Interviewer: What chemical problem does this site pose?

Designer: It asks for two things at once. The target is a putative excisionase from the Terrabacteria group, and its site is mostly helical, with greasy leucine, valine and isoleucine side chains set among many arginines. A binder has to cover the grease while living beside all that positive charge. Everything here, structures and outcomes alike, is a computed judgement of interface quality, and no experiment stands behind it.

Interviewer: Here are the two chains we start from, the second a minibinder of 78 residues and four helices.
Target: MNEVRNHRPHTTVPPQDLEAMLDVSKFLERLEGPPALVGSDGQAVDLPEEALGVLSEAVRAMQQGKAITVAPVDQLLTTQEAADFLGISRPTLVKKLEDGSIAFERTSGGKHRRVRLVDVLQYRDEQRAERRKALRELVSEAQRAGAYSAGTDDADAEDIALSLKGARKEAAEKARRG
Starting binder: SDEDDVIILIAIAKKMDLKSLKSLFKKIKKIFGDDNEEYREFLKEMDKALKSGSKAAIIEAIRDFLFFFLAEEDDDDQ

Co-folded model of the target and the binder:
Amino acid sequence: MNEVRNHRPHTTVPPQDLEAMLDVSKFLERLEGPPALVGSDGQAVDLPEEALGVLSEAVRAMQQGKAITVAPVDQLLTTQEAADFLGISRPTLVKKLEDGSIAFERTSGGKHRRVRLVDVLQYRDEQRAERRKALRELVSEAQRAGAYSAGTDDADAEDIALSLKGARKEAAEKARRG
Amino acid sequence: SDEDDVIILIAIAKKMDLKSLKSLFKKIKKIFGDDNEEYREFLKEMDKALKSGSKAAIIEAIRDFLFFFLAEEDDDDQ
Repeated sequence: MNEVRNHRPHTTVPPQDLEAMLDVSKFLERLEGPPALVGSDGQAVDLPEEALGVLSEAVRAMQQGKAITVAPVDQLLTTQEAADFLGISRPTLVKKLEDGSIAFERTSGGKHRRVRLVDVLQYRDEQRAERRKALRELVSEAQRAGAYSAGTDDADAEDIALSLKGARKEAAEKARRG
Repeated sequence: SDEDDVIILIAIAKKMDLKSLKSLFKKIKKIFGDDNEEYREFLKEMDKALKSGSKAAIIEAIRDFLFFFLAEEDDDDQ
């Protein structure tokens, strides 16, 4: 039961139904007291003020069509937890700490490193951008080699796009079952 | 866009011979790293497909991998 010791950030996709989000926003604006969560069995639990504040900010952002991420800004991670979050080995994470790629601090006893979740997220974003850039360069290199230029503007591109949408659904379903 | 880049790369891969696909696989592996647990299973599938000598299997493995990469991007972008 240690799975909830450190929360992983939760990132939403932009809402598909902005009208529904607007309805929630209007409801929250007219509240005169704390709202309650009501389950399918009819049980109700009042929302603490702190949770309502987070919900209100999230709804406001999503009403503008934005994705949001919710995470404790001051959460400190061990080196193993930070490595697990990034999907890399702990030795690789430690190298990133030592070369300054990720900011860290030491515990008051000086024995252990701790990493702020916000700094882990920043590094992850930087790595994704670097990989995206490398992918673009790989495509450009392949196109300059004359391997393929005409197919990107015709039926092959549309067939490939449809195939990618199907593969995304399959992978999401497989991840849910696995 | 990243989706356009993936579409283009898969289209190119479909027209490659096996030698060129092996070179493409090495470049993809380098971009996404050899010590990344998120991609480890996909890299194993790509190695398996490469050993099979089946272009269709290799292209499918590349497609699955790039889909996983795009799904992670959707969580953060927009």

Interviewer: The first mutant carries R63Q and E72R, both on the binder's helix 4. How does it fare?

Designer: It is predicted to be tolerated, so the template stays as it is. Binder R63 hydrogen-bonds to target S163, and Q63 only grazes that serine. R72 sits near target R128, positive beside positive. New contacts from binder E3, D5 and I8 to target L164, R136 and Y148 may offset this.

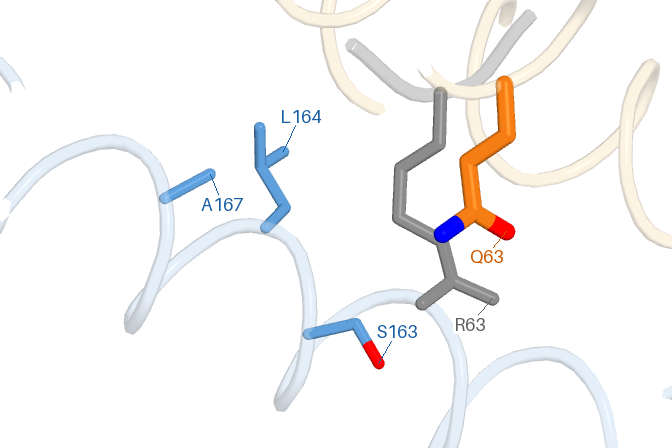
Binder R63Q near target S163, L164 and A167, with the old side chain in gray, the new one in orange and target residues in blue. Each close-up shows one of several predicted models, with close polar atoms joined by dashes; the description keeps to bonds found in a majority of the models.

Interviewer: Next, L24A and F32L, both on helix 2.

Designer: This pair is predicted to be severely damaging, and the template is kept. In the template, L24 lies against target L138 and F32 against target R131. The mutant gives no pose reliable enough to read contacts from. Both substitutions shrink a greasy side chain, which may weaken the helix's hold, but the two can't be separated.

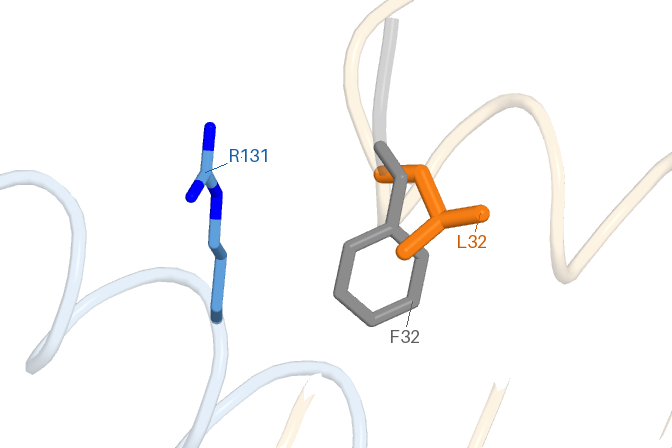
Binder F32L beside target R131.

Interviewer: What about L9F and K15I on helix 1, together with R63S on helix 4?

Designer: Damaging, by prediction, so nothing carries over. F9 keeps L9's target neighbors, L138 and V139. I15 gains D159 and I160, where K15 had only a faint contact with D156, while S63 loses the bond to S163. The whole binder also shifts, and its I7 trades target I160, A161 and L164 for A167. That loss of greasy contact may be the cost, though no single substitution can be blamed.

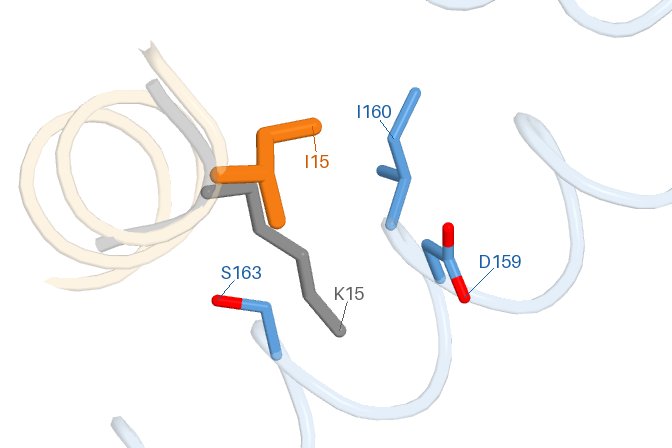
Binder K15I near target D159, I160 and S163, with the old binder laid onto the new pose.

Interviewer: Then I8L on helix 1 and N36T in the loop before helix 3?

Designer: The prediction is no real change: tolerated, and not adopted. L8 rests on target V139 and Q143 just as I8 does, and T36, like N36, makes only light contact around target G87 and I88. Leucine and isoleucine are similar in size and greasiness, which probably explains the calm.

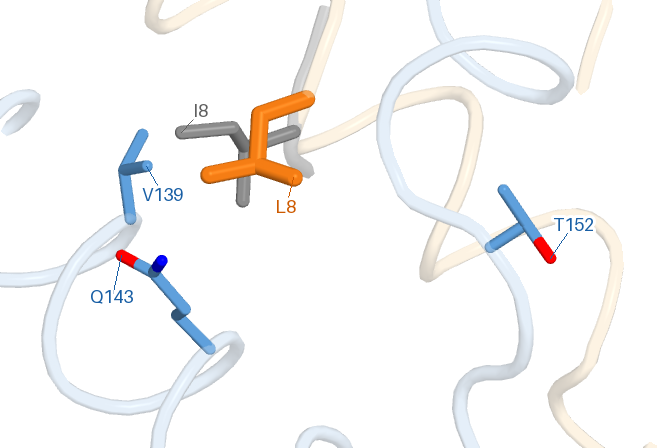
Binder I8L near target V139, Q143 and T152.

Interviewer: V6L on helix 1, D35F in the loop and Y39M on helix 3?

Designer: Predicted to be damaging, and the template stands. D35 hydrogen-bonds to target S89 and T92. F35 leans on target Q127 and R131 instead, and its side chain cannot hydrogen-bond, a likely part of the cost. L6 gains target L164, but M39 finds no steady partner. The pose moves too, costing L24 its contact with target L138 and I31 its contact with R131.

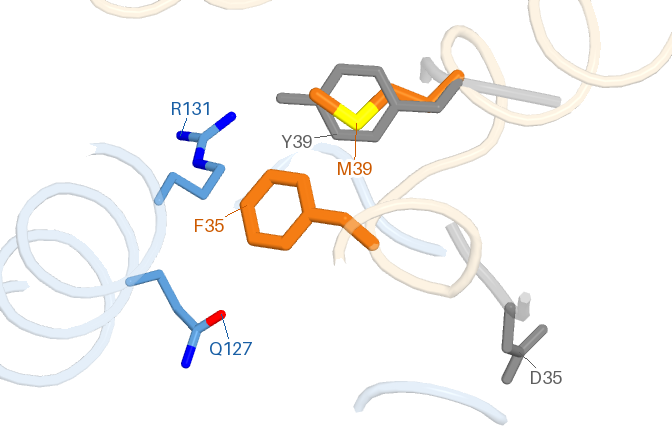
Binder D35F and Y39M near target Q127 and R131, with the old binder laid onto the new pose.

Interviewer: I8A, I10L and E37D: two on helix 1, one on helix 3?

Designer: Tolerated, the model says, with no gain to carry forward. A8 loses most of I8's contact with target V139 and Q143. L10 still covers target I160, and D37 keeps the backbone-to-backbone hydrogen bond with target G87. New contacts from binder E3, K14 and F67 may make up for the smaller residue at 8.

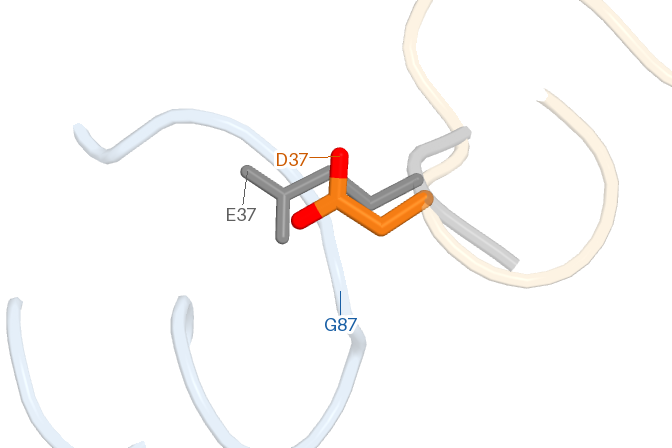
Binder E37D beside target G87.

Interviewer: Now E37R on helix 3, with F65V on helix 4.

Designer: This one is predicted to be advantageous, and both substitutions enter the template. R37 keeps the backbone bond with target G87, lies against that glycine, and adds a side-chain hydrogen bond to the backbone of target D84. Position 65 has no steady target contact before or after, so the contacts point to R37, probably through its longer reach. Still, the two are not tested apart. Binder E3, D5 and I8 also gain contacts, while L24 loses target L138.

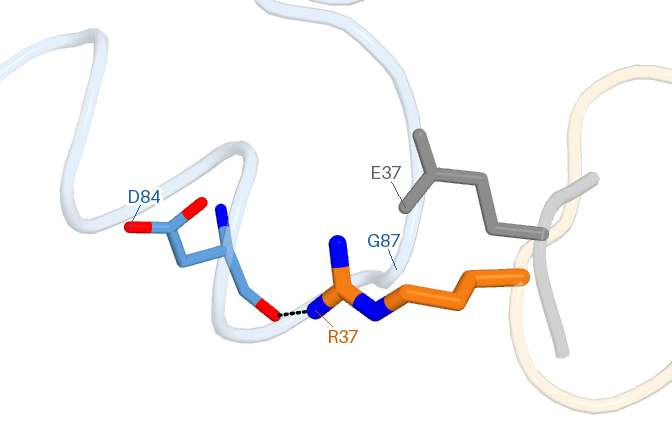
Binder E37R near target D84 and G87.

Interviewer: On that new template, A11Y on helix 1 and E73I on helix 4?

Designer: Predicted to be tolerated, so the template doesn't move. A11 touches target Y148, whereas Y11 settles on D156 and A157. I73 gives up E73's salt bridge with target R132. Meanwhile binder D2 gains one with target R136, which may balance the charge lost.

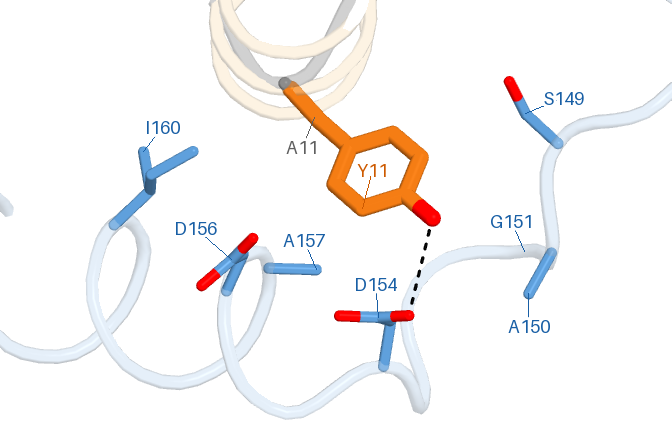
Binder A11Y among target residues including Y148's neighbors S149 and A150, along with D156, A157 and I160.

Interviewer: R37E on helix 3 and F69I on helix 4?

Designer: The mutant is predicted to be damaging and is dropped. E37 loses the hydrogen bonds to target D84 and G87, keeping a faint contact with the glycine. F69 lies across target R131, R132 and L135, while I69 holds none of them steadily. An aromatic ring suits arginine side chains well, so its loss may matter, but the mutant can't say which substitution hurts more.

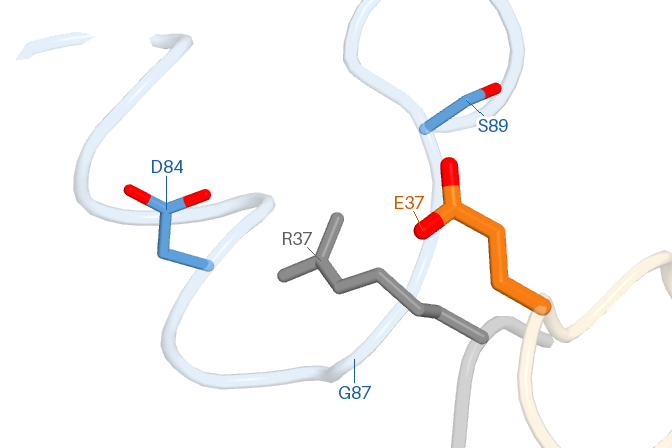
Binder R37E near target D84, G87 and S89.

Interviewer: N36E in the loop and F67L on helix 4?

Designer: Little changes in the prediction; the pair is tolerated and left out. E36 forms a salt bridge with target R131. L67 keeps target A167 and gains R168, but gives up I160, S163 and L164. The new charge pairing may compensate for the smaller greasy surface.

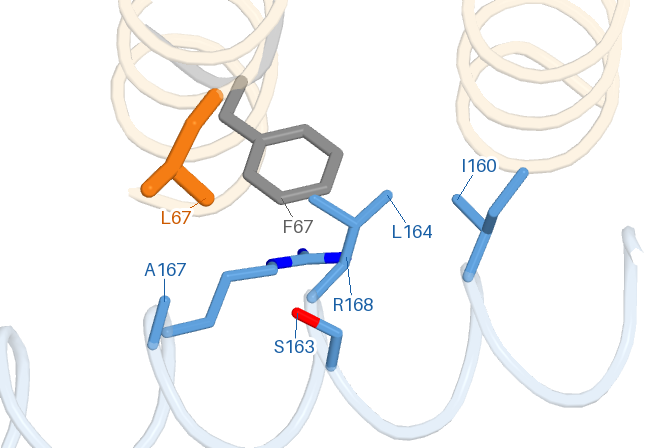
Binder F67L near target I160, S163, L164, A167 and R168.

Interviewer: D2E on helix 1, F32L on helix 2 and R37Y on helix 3?

Designer: Tolerated again, by prediction, with no update. E2 keeps D2's salt bridge with target R132, as the same charge should allow. L32 has only a light hold on target R131. Y37 loses R37's hydrogen bonds to D84 and G87, but lies over target G87, I88 and S89.

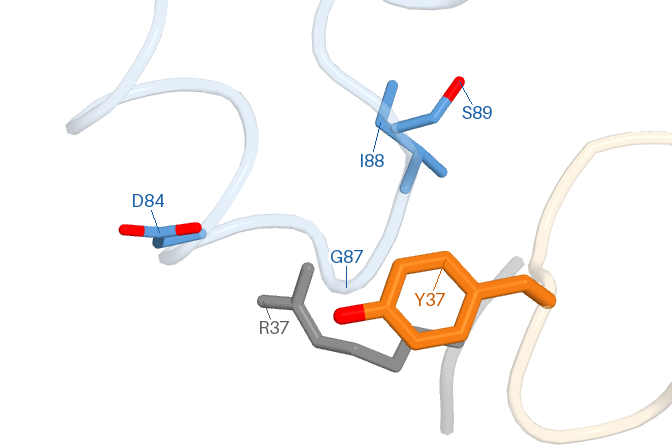
Binder R37Y near target D84, G87, I88 and S89.

Interviewer: D5T and I8Q on helix 1, with A71I on helix 4?

Designer: Predicted to be advantageous, so all three join the template. T5 sits on target L135 and R136, where D5 has R136 and V139. Q8 keeps I8's neighbors, V139 and Y148. The clearest newcomer is I71, which reaches target A167, R168 and A171 where A71 reaches nothing steadily. Added greasy surface there may help, though the three arrive together. Binder D2, I12 and L24 also gain target R136, V139 and L138.

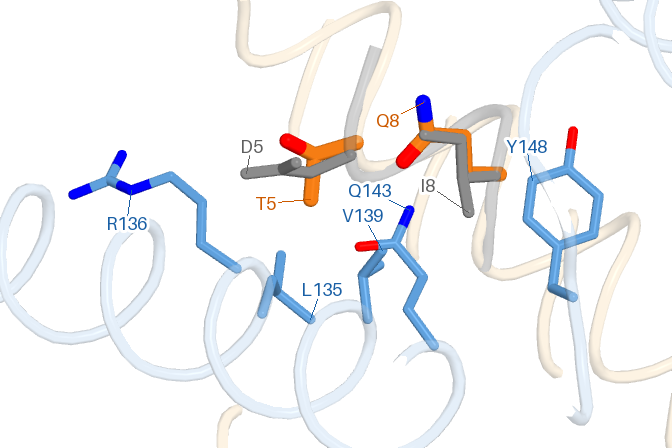
Binder D5T and I8Q near target L135, R136, V139, Q143 and Y148.

Interviewer: L9V and I10W, side by side on helix 1?

Designer: Severely damaging, according to the prediction, and the template is retained. V9 is left with slight contact to target L135 and V139, losing the firmer hold L9 has on L138 and V139. W10 still covers target I160, but neighboring I7 loses A157 and A161. One side chain is shorter and the other much bulkier, so a poor fit is a fair guess, with the blame unassigned.

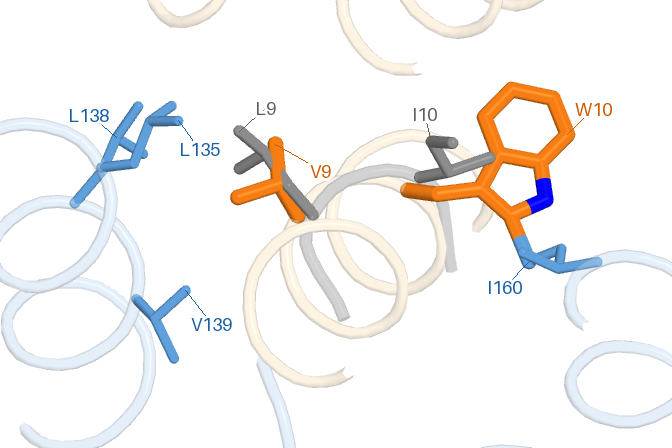
Binder L9V and I10W near target L135, L138, V139 and I160.

Interviewer: F69W and D74E, both on helix 4?

Designer: The pair is predicted to be advantageous and goes into the template. W69 keeps F69's three neighbors, target R131, R132 and L135, and E74 keeps the salt bridge with target R168. Binder L9 and F67 gain L135 and A167, while L24 loses L138. These contacts explain the gain only partly; tryptophan's larger aromatic surface may contribute.

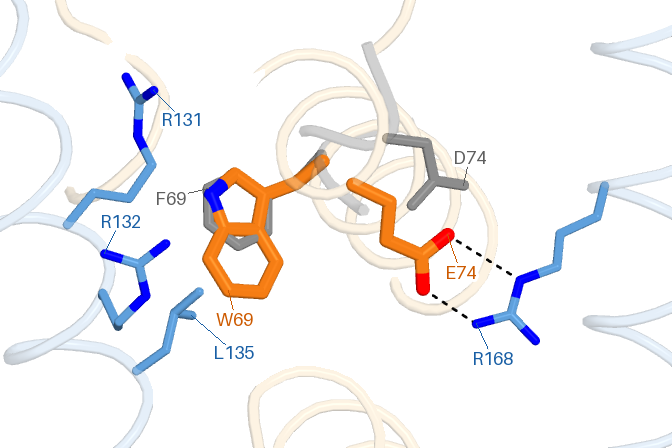
Binder F69W and D74E near target R131, R132, L135 and R168.

Interviewer: D2N, I12A and K14R, all on helix 1?

Designer: Damaging, in the prediction, so none is kept. N2 carries no charge and loses the salt bridges D2 makes with target R132 and R136. A12 is smaller and gives up target V139 and Y148, though it keeps A142. R14 holds K14's salt bridge with target D156 and adds I160. The likelier costs are therefore at positions 2 and 12, but this mutant doesn't separate them.

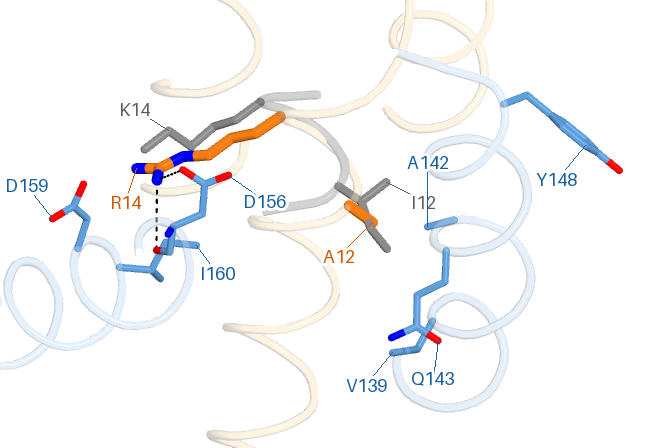
Binder I12A and K14R near target V139, A142, Q143, Y148, D156, D159 and I160.

Interviewer: F67Y and E74R on helix 4?

Designer: Also predicted to be damaging, and the template holds. Y67 keeps target L164 and A167 but leaves I160 and S163. R74 loses the salt bridge with target R168, and a positive side chain is a poor match for an arginine. Binder E73 gains a salt bridge with target R131, yet E3 and L70 lose L164. Again, the pair shares the blame.

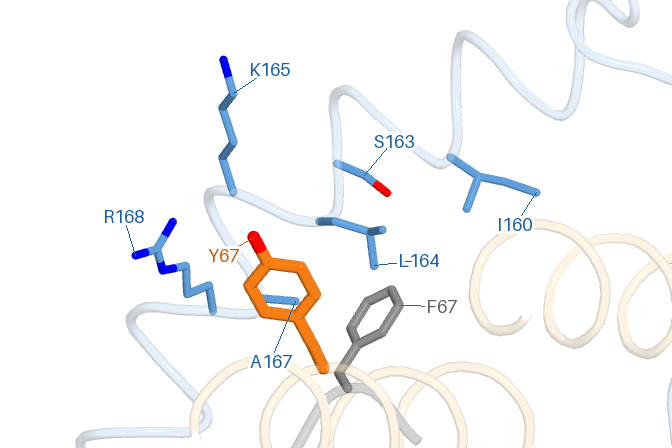
Binder F67Y near target I160, S163, L164, K165, A167 and R168.

Interviewer: I59V and R63K, on the same helix?

Designer: Tolerated, with no predicted gain to adopt. Position 59 has no steady target contact with either residue. R63 has none in this template, and K63 just brushes target S163. With so little at stake in the interface, a flat result is unsurprising.

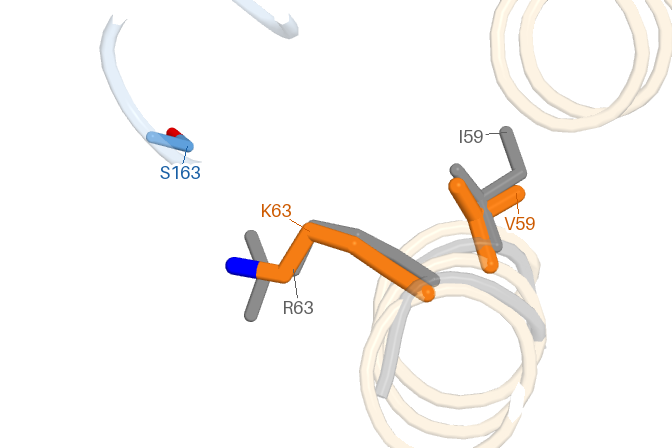
Binder R63K and I59V near target S163.

Interviewer: And K14R combined with R63K?

Designer: That is predicted to be tolerated too, and the template is unchanged. R14 keeps the salt bridge with target D156, adds one with D159 and lies against I160. K63 has no steady contact. Since both residues at 14 are positive, the swap is plausibly mild, which makes K14R an unlikely main culprit in the mutant with D2N and I12A.

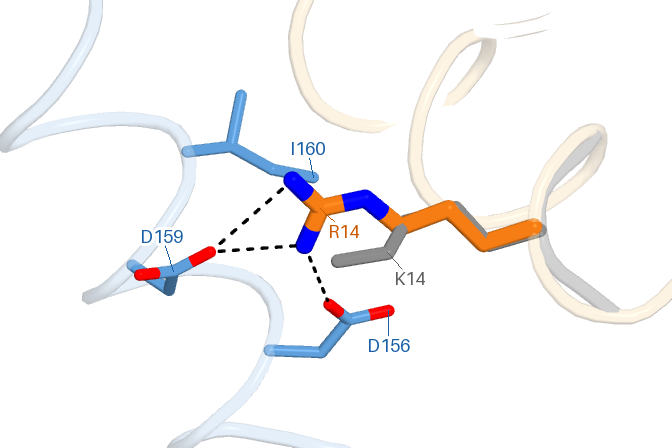
Binder K14R near target D156, D159 and I160.

Interviewer: Which design stands as the overall best?

Designer: The template that takes in F69W and D74E. It differs from the start by D5T, I8Q, E37R, F65V, F69W, A71I and D74E, and its predicted improvement over the start is large.
Best binder: SDEDTVIQLIAIAKKMDLKSLKSLFKKIKKIFGDDNREYREFLKEMDKALKSGSKAAIIEAIRDVLFFWLIEEEDDDQ

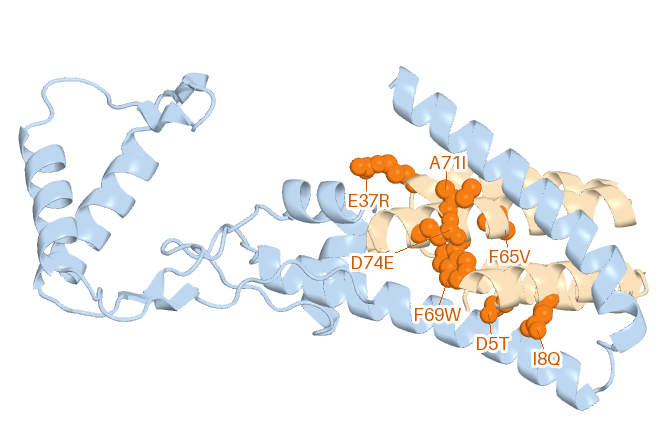
The whole complex, with the target in pale blue, the binder in pale orange and the side chains that differ from the start as orange spheres.

Interviewer: So what does this target want from a binder?

Designer: The predictions favor a greasy face on helix 1. I7, L9, I10 and I12 cover target L135, L138, V139, A157 and I160. Leucine is tolerated at 10, but L9V with I10W is severely damaging, and I12A appears in a damaging mutant. Position 8 is forgiving: leucine, alanine and glutamine all appear in mutants that hold steady or improve.

On helix 4, position 69 favors a large aromatic over target R131, R132 and L135. Tryptophan arrives with a gain and isoleucine with a loss, each alongside another change. F67 covers target I160 and L164; leucine is tolerated there, while tyrosine appears only in a damaging pair. Isoleucine at 71 looks useful against A167 and A171, though it is never tested alone.

The arginines call for acids. Position 2 accepts aspartate or glutamate facing target R132, and an acid at 74 suits R168. Neutral N2 and positive R74 both sit in damaging mutants. Not every salt bridge is essential, since E73I is tolerated. Near target D156, position 14 wants a positive charge, and lysine or arginine will do.

At the target's loop, R37 is the favored choice for reaching D84 and G87, with tyrosine tolerated. D35, which bonds to S89 and T92, is best left polar, as D35F comes with a loss. Position 63 matters little: glutamine and lysine are both tolerated.

What to avoid, then, is trimming or overfilling the greasy face of helix 1, and removing acids that face arginines. Where substitutions came together, these remain leads to test one at a time.